# Interface mutations in a minibinder against a bacterial DUF4440 domain-containing protein

The target was a bacterial DUF4440 domain-containing protein.

Target sequence: MKELENYILSVNTCDEALIREVWSAQDICSMIFPKGEIEGLQAIIDSFYHGAMAQYEKRKLQQDAVKIQEFGDITIVRFYWTLYAIMRDSGEHIINKGRETQVYRSFPTGKKLIHVHYSRLP

Starting minibinder sequence: HIPSKSESHELRLARIEAGLNPNELRLFQKQLAIVEMAFKADSEGEQAELQRQLDEFIAEAIKHGAYFLLNF

Predicted starting complex, target first:
Amino acid sequence: MKELENYILSVNTCDEALIREVWSAQDICSMIFPKGEIEGLQAIIDSFYHGAMAQYEKRKLQQDAVKIQEFGDITIVRFYWTLYAIMRDSGEHIINKGRETQVYRSFPTGKKLIHVHYSRLP
Amino acid sequence: HIPSKSESHELRLARIEAGLNPNELRLFQKQLAIVEMAFKADSEGEQAELQRQLDEFIAEAIKHGAYFLLNF
């Protein structure tokens, strides 16, 4: 799914132009992750991308076991992920694994991300 | 990327390594190698090798109770 690949690239790069292409501009977007819950695209940019993801100097997010369910103009995507990263402050090499649910809305221009919920695996 | 961060990272790595037993040290060094491989891997063959090594690392970490290396 091309939209999921673009989301992954947005995490790896934290590129604001790509982030704004991935997420819906017309919906109230939201994210739930281990540190809490964020509502609104600008808050996601500030807290998730420039906050949580910026703690790493390098990031590579990979997906596994992707499942896609379509319900009219809503698409639910579920997958396992692995994050390879290097901590900015300590230089610690990180391998984190987790599971994720994403919700997309379809527009004439393509599917746009409206919600992400992820957790880490034990 | 490398000059000043590499020097700071080396000091932190040395401190971590000093506190590890031989099995933990081997797994810690394998983790470092896997992450470095992840950033360099481009081809399908390189990605497959990365996945193989990651699977082995996780299995070994679980076997030796070295869950701290998985950063959960």
């Amino acid at each position: 799914m091309k939209e999921l690949e673009n989301y992954i690239l947005s995490v790896n790069t934290c590129d604001e132009a790509l982030i704004r292409e991935v997420w819906s501009a017309q919906d109230i977007c939201s994210m739930i992750f281990p540190k809490g819950e964020i509502e609104g695209l600008q808050a996601i940019i500030d807290s998730f991308y420039h906050g949580a993801m910026a703690q790493y100097e390098k990031r590579k997010l990979q997906q596994d076991a992707v499942k896609i369910q379509e319900f009219g103009d809503i698409t639910i995507v579920r997958f396992y992920w692995t994050l390879y990263a290097i901590m900015r402050d300590s230089g610690e090499h990180i391998i984190n694994k987790g599971r994720e649910t994403q919700v997309y809305r379809s527009f004439p221009t393509g599917k746009k991300l409206i919600h992400v919920h992820y957790s880490r695996l034990p | 990327h490398i000059p000043s961060k590499s020097e700071s990272h080396e000091l932190r790595l040395a401190r971590i390594e000093a506190g590890l037993n031989p099995n933990e040290l081997r797994l810690f060094q394998k983790q470092l190698a896997i992450v470095e491989m992840a950033f360099k891997a481009d081809s399908e063959g390189e990605q497959a090798e990365l996945q193989r090594q990651l699977d082995e690392f996780i299995a070994e970490a679980i076997k030796h109770g070295a869950y701290f290396l998985l950063n959960f």

All structures and outcomes below were computed, not measured, with each variant judged on its predicted interface.

## Q31→R

The mutation Q31→R, in helix 2 of the binder, improved the modelled interface over the starting design. Glutamine had hydrogen-bonded to the backbone of target H93 and rested against I95. Arginine kept both interactions, extended along the target strand from E92 to I95, and formed a salt bridge with E92. Its length and positive charge probably suited this stretch. The variant became the current lead.

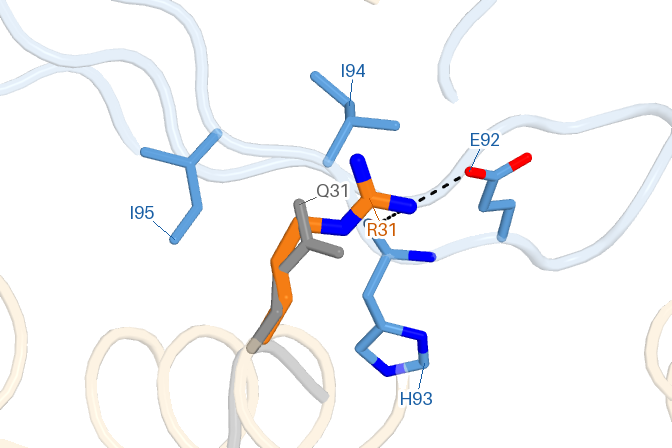
Q31→R, with the old side chain in gray, the new one in orange, and target E92, H93, I94 and I95 in blue. Throughout, dashed lines are the polar contacts of just the one model drawn; the text counts only contacts that most of the models share.

## R12→N

In helix 1, R12→N ranked better than the current lead and was carried forward. Arginine had lain against target loop residues D89 and S90, with a hydrogen bond to the D89 backbone. Asparagine contacted only S90 and bonded to its backbone instead. As the footprint shrank, the benefit may have come from removing a long, flexible cation from the loop.

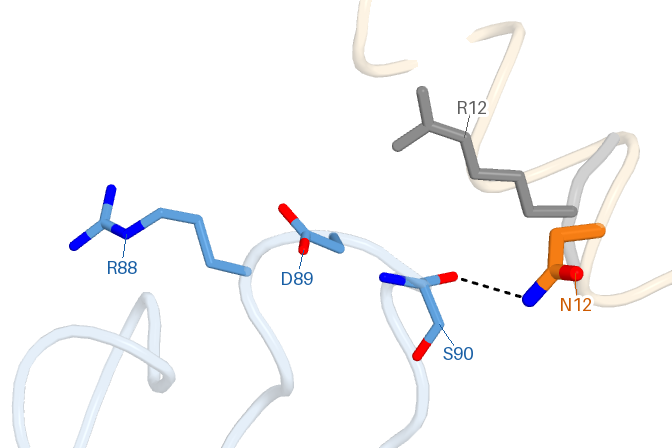
R12→N beside target R88, D89 and S90.

## H9→R and H64→G

A variant combining H9→R in helix 1 with H64→G in helix 3 underperformed in silico and was dropped. Arginine preserved the histidine's contacts with target S90, G91 and the R88 backbone, and added a salt bridge to E57. Neither residue at binder position 64 engaged the target consistently. The contacts did not explain the decline; glycine may have destabilized helix 3, but neither mutation was tested alone.

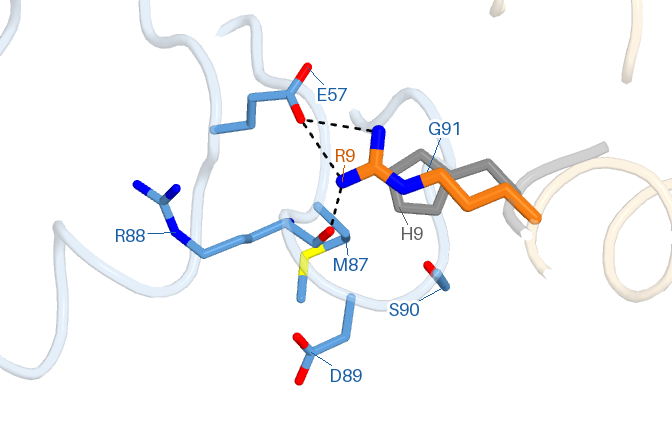
H9→R with target E57 and the segment from M87 to G91.

## R31→V

The helix 2 mutation R31→V was predicted to impair binding, so arginine stayed. Valine touched target H93 and I95 but could form neither the salt bridge to E92 nor the hydrogen bond to the H93 backbone. Binder F28 also lost target E92, which met binder L13 and I16 instead. Nonpolar contact alone seemed a poor substitute for arginine's reach and polar tip.

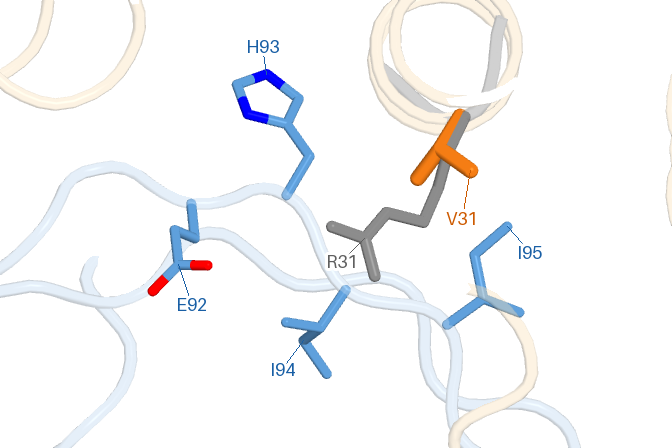
R31→V along target E92, H93, I94 and I95.

## L50→V

L50→V, in helix 3, was predicted to be tolerated, ranking about level with the current lead, and was not adopted. Like leucine, valine sat against target Y84. The nearby hydrogen bond from binder Q47 to target Q62 disappeared without evident cost, suggesting that neither this bond nor leucine's full length was essential.

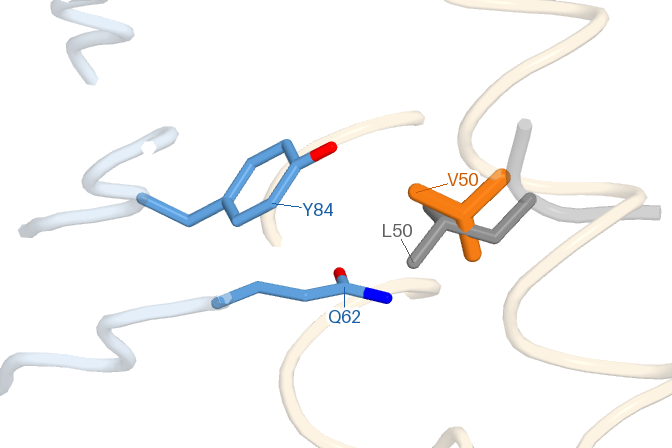
L50→V near target Q62 and Y84.

## H9→D

With H9→D in helix 1, the modelled interface deteriorated, and histidine was retained. Aspartate gave up the hydrogen bond to the target R88 backbone and the contacts with S90 and G91, while placing a negative charge near target E57. Binder K5 also lost its salt bridge to E57. Repulsion between the carboxylates, together with the missing ring, plausibly loosened this end of the helix.

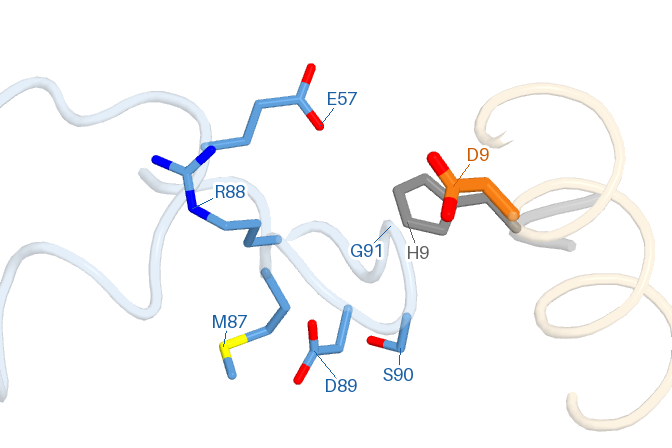
H9→D with target E57, R88, S90 and G91.

## K5→Y and A38→I

Together, K5→Y in helix 1 and A38→I in helix 2 ranked far worse and were discarded. In the current lead, K5 formed a salt bridge with target E57, while A38 lay against target Y84 and hydrogen-bonded to K60 through its own backbone. The variant could not be placed reliably on the target. Loss of the charge pair or crowding by the branched isoleucine could have been responsible, but their effects were not separated.

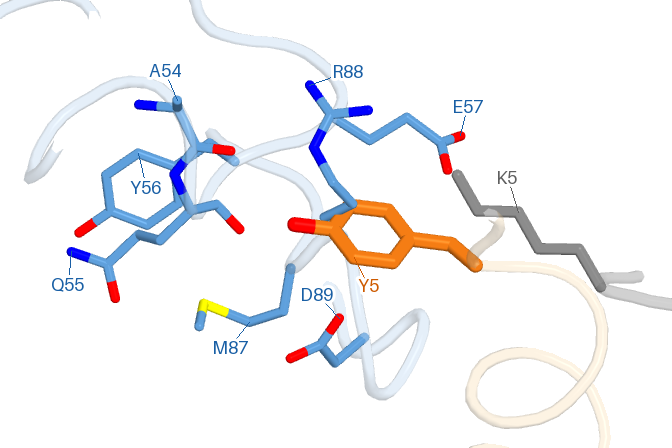
K5→Y, with the variant superimposed on the earlier design's pose, near target Y56, E57, M87 and R88.

## L54→Q

The helix 3 mutation L54→Q was predicted to be damaging and was not kept. Leucine had made nonpolar contact with target Y84 and I95. Glutamine exchanged this for hydrogen bonds to target Y84 and K97, and the bond between binder Q47 and target Q62 was lost. Because an amide must shed water to enter an interface, the new bonds probably failed to repay the loss of hydrophobic packing.

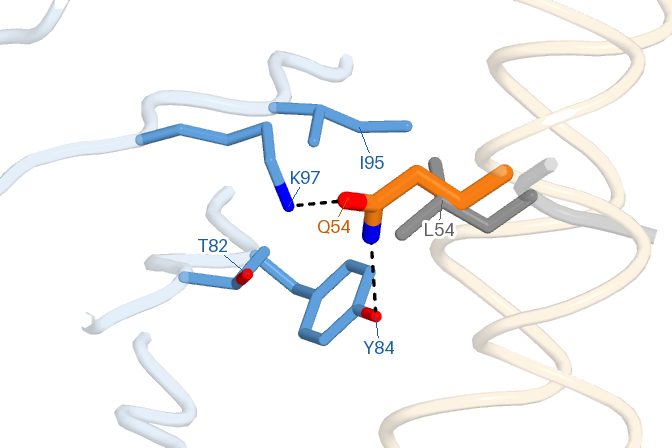
L54→Q among target T82, Y84, I95 and K97.

## V35→N

The modelled interface deteriorated sharply with V35→N in helix 2, and valine remained. It had nestled among target Y84, H93 and I95, whereas asparagine met only H93. Farther away, binder H9 lost its contacts with target S90 and the R88 backbone. Valine and asparagine are similar in size, so the likely problem was a polar amide in a site suited to hydrocarbon.

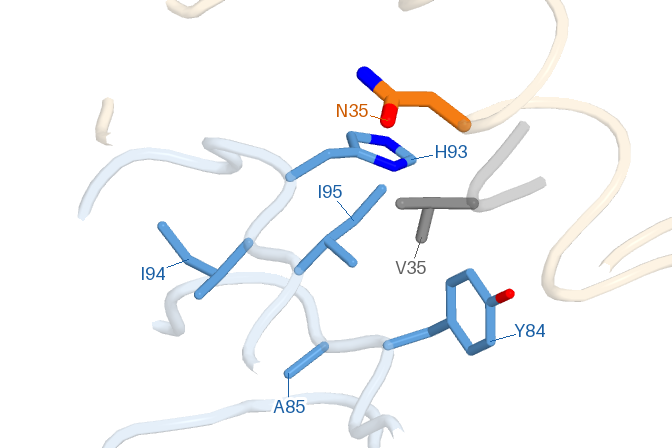
V35→N facing target Y84, H93 and I95.

## L32→R and I58→E

The variant carrying L32→R in helix 2 and I58→E in helix 3 outperformed the current lead in silico, and both mutations were carried forward. Arginine leaned on target H93, as leucine had. Isoleucine had only grazed target K97, whereas glutamate formed a salt bridge with it; binder N71 also gained contact with target N96. The charge pair offered a plausible explanation, although neither mutation could be credited individually.

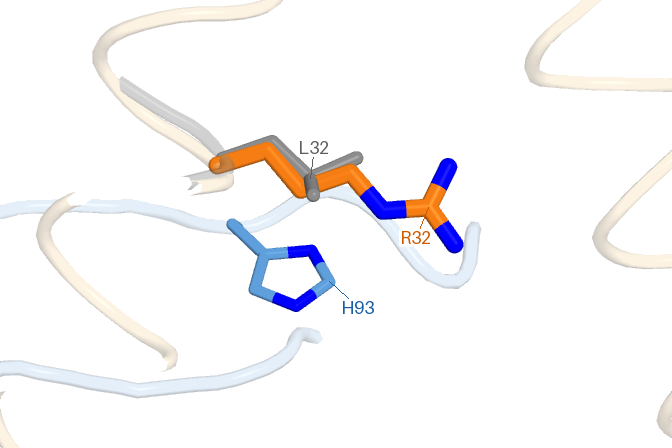
L32→R next to target H93.

## F72→Q

At the binder's C-terminus, F72→Q was predicted to improve binding and entered the current lead. Phenylalanine had made only glancing contact with target R120, L121 and P122, and glutamine merely brushed R120. The neighbouring binder residue N71, however, gained a hydrogen bond to the target L121 backbone. Removing a poorly engaged aromatic ring may have let the terminal loop settle more favorably.

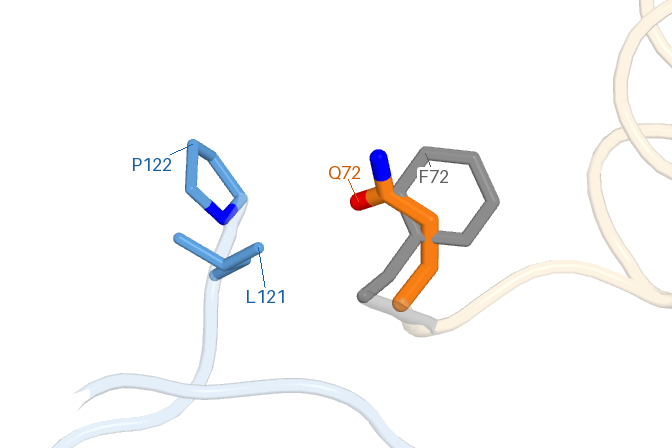
F72→Q beside target L121 and P122.

## F39→E

F39→E, in helix 2, was predicted to be severely damaging and was rejected. The phenylalanine ring had spanned two target strands, contacting K58, R59 and K60 on one and Y84, A85 and I86 on the other. With glutamate, no dependable arrangement of the complex emerged. Despite its basic residues, this site appeared to need a broad nonpolar surface more than a complementary charge.

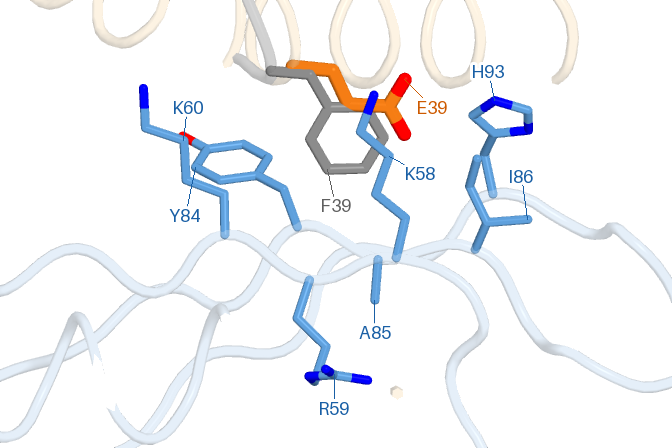
F39→E, with the variant overlaid on the earlier design's pose, amid target K58 to K60, Y84 to I86 and H93.

## Q72→A

Shortening the binder's terminal side chain by Q72→A left the ranking essentially unchanged, and glutamine stayed. Both residues made only marginal contact with target R120. The amide therefore seemed dispensable, which supported the inference that the earlier gain at this position came from removing phenylalanine.

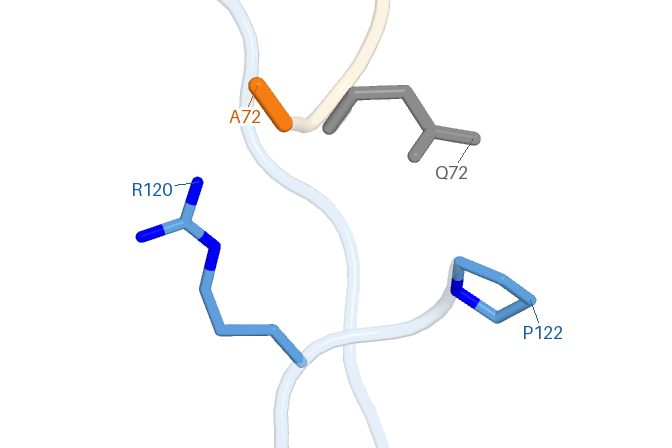
Q72→A near target R120 and P122.

## R32→Q

In helix 2, R32→Q performed about as well as the current lead in silico and was not taken up. Glutamine lay against target H93, just as arginine and leucine had. A positive charge thus appeared unnecessary here. This was consistent with I58→E having driven the earlier paired gain, though a benefit from removing leucine remained possible.

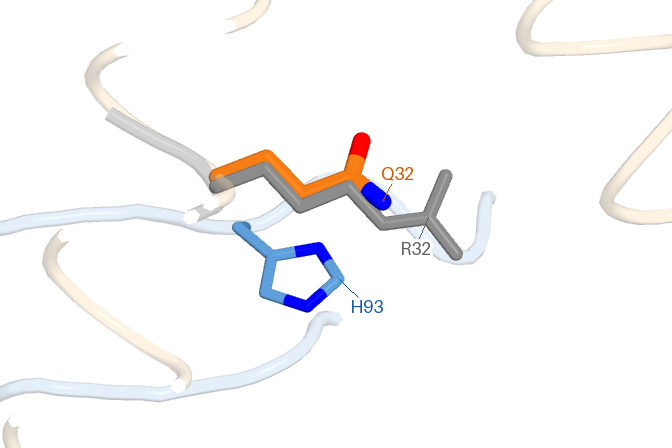
R32→Q alongside target H93.

## N12→Y

The helix 1 mutation N12→Y was predicted to be neutral, so asparagine was retained. Tyrosine still touched target S90 but lacked the hydrogen bond to its backbone, while binder L13 gained contact with target G91. Since a small amide and a large ring fared alike, neither small size nor that bond seemed essential. Their shared lack of charge may have mattered more.

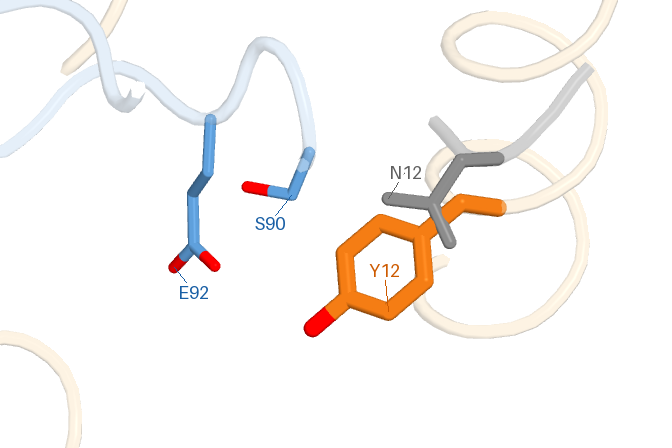
N12→Y with target S90 and E92.

## F28→N

F28→N, in helix 2, underperformed by a wide margin in silico and was set aside. Phenylalanine had rested on target E92, whereas asparagine made no persistent contact. Helix 1 also changed partners: binder K5 lost its salt bridge to target E57 and approached the similarly charged R120, and binder H9 left the target R88 backbone for E92. These shifts suggested that the ring helped orient the binder, a larger role than its direct contact implied.

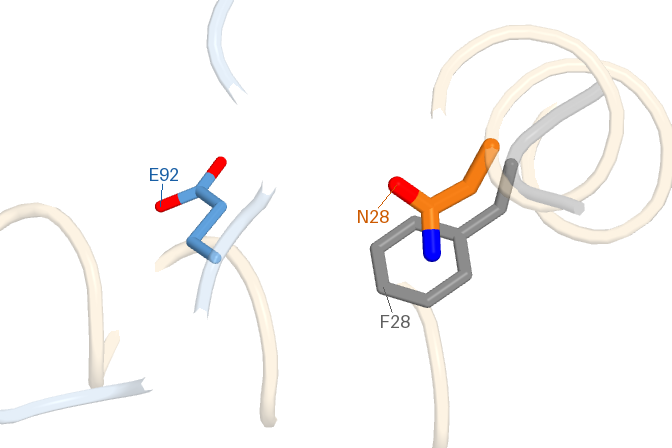
F28→N opposite target E92.

## L50→K

With L50→K in helix 3, the modelled interface was about as good as before, and leucine was kept. Lysine maintained contact with target Y84, presumably through its aliphatic stem, and added hydrogen bonds to target Q62 and Y84 without net benefit. Leucine, valine and lysine all reached Y84, which may have been all this position required.

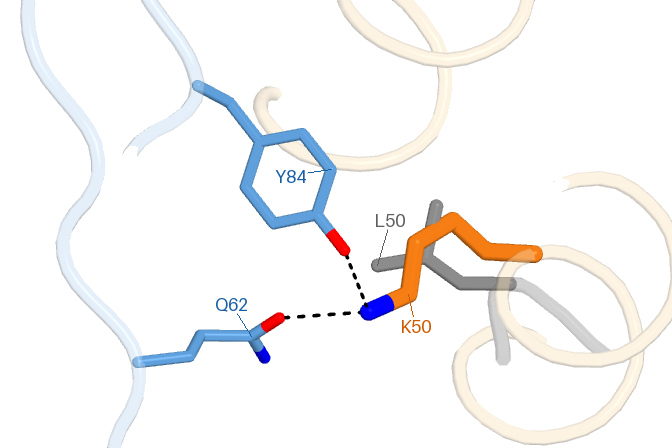
L50→K beside target Q62 and Y84.

## F39→Y

Adding a ring hydroxyl in helix 2 through F39→Y ranked worse, and phenylalanine remained. Tyrosine hydrogen-bonded to the backbones of target K58 and Y84 and still lay against K58, K60 and I86, but lost the packing with R59, Y84 and A85. Binder L54 also parted from target Y84. Accommodating the hydroxyl probably displaced the ring; as with glutamate, though less severely, added polarity suited the site poorly.

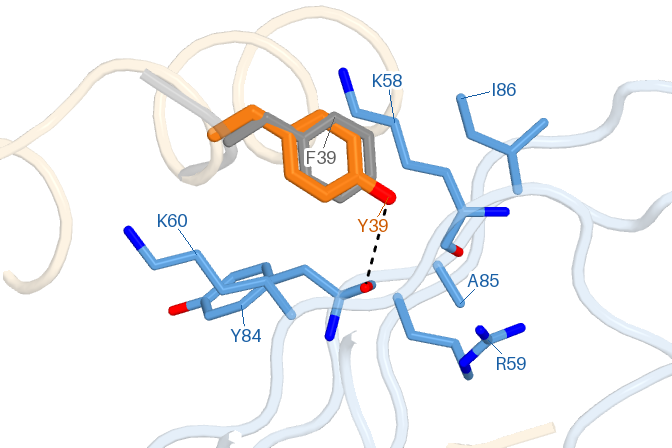
F39→Y among target K58, R59, K60, Y84, A85 and I86.

## The resulting design

The best design overall carried R12→N, Q31→R, L32→R, I58→E and F72→Q. It ranked far better than the starting design, and its interface was predicted with confidence.

Final sequence: HIPSKSESHELNLARIEAGLNPNELRLFQKRRAIVEMAFKADSEGEQAELQRQLDEFEAEAIKHGAYFLLNQ

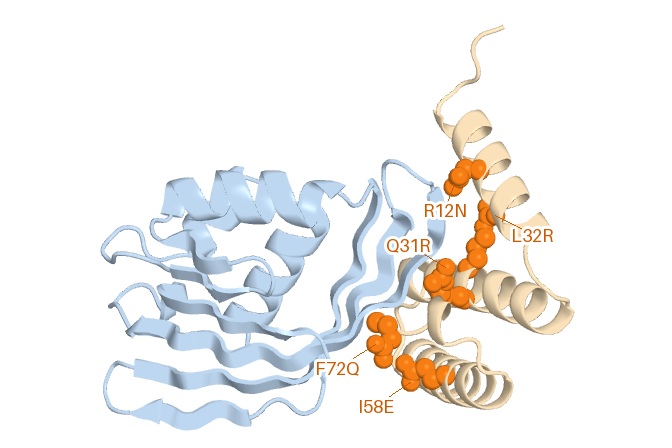
The whole final complex, with the target in pale blue, the binder in pale orange, and side chains that differ from the start as orange spheres.

## What the predictions favored

The predictions favored a nonpolar centre built around target Y84 and I95: valine at binder position 35, leucine at 54, and phenylalanine at 39 reaching across to the K58–K60 strand. Phenylalanine at 28, against target E92, was also strongly preferred to asparagine.

Around this centre, the best models paired binder R31 with target E92 and held binder H9 against the target's R88–G91 segment. They also matched binder E58 to target K97 and binder K5 to target E57, and kept a small alanine at 38, although these positions were changed only in double mutants. Binder positions 32 and 50 accepted varied side chains, position 12 did better with uncharged residues than with arginine, and position 72 did better without an aromatic ring.

The changes to avoid, according to the models, were an acid at binder position 9, a short nonpolar residue at 31, and above all polar replacements at 28, 35, 39 or 54. At 39 and 54, even new hydrogen bonds to the target did not appear to make up for lost packing.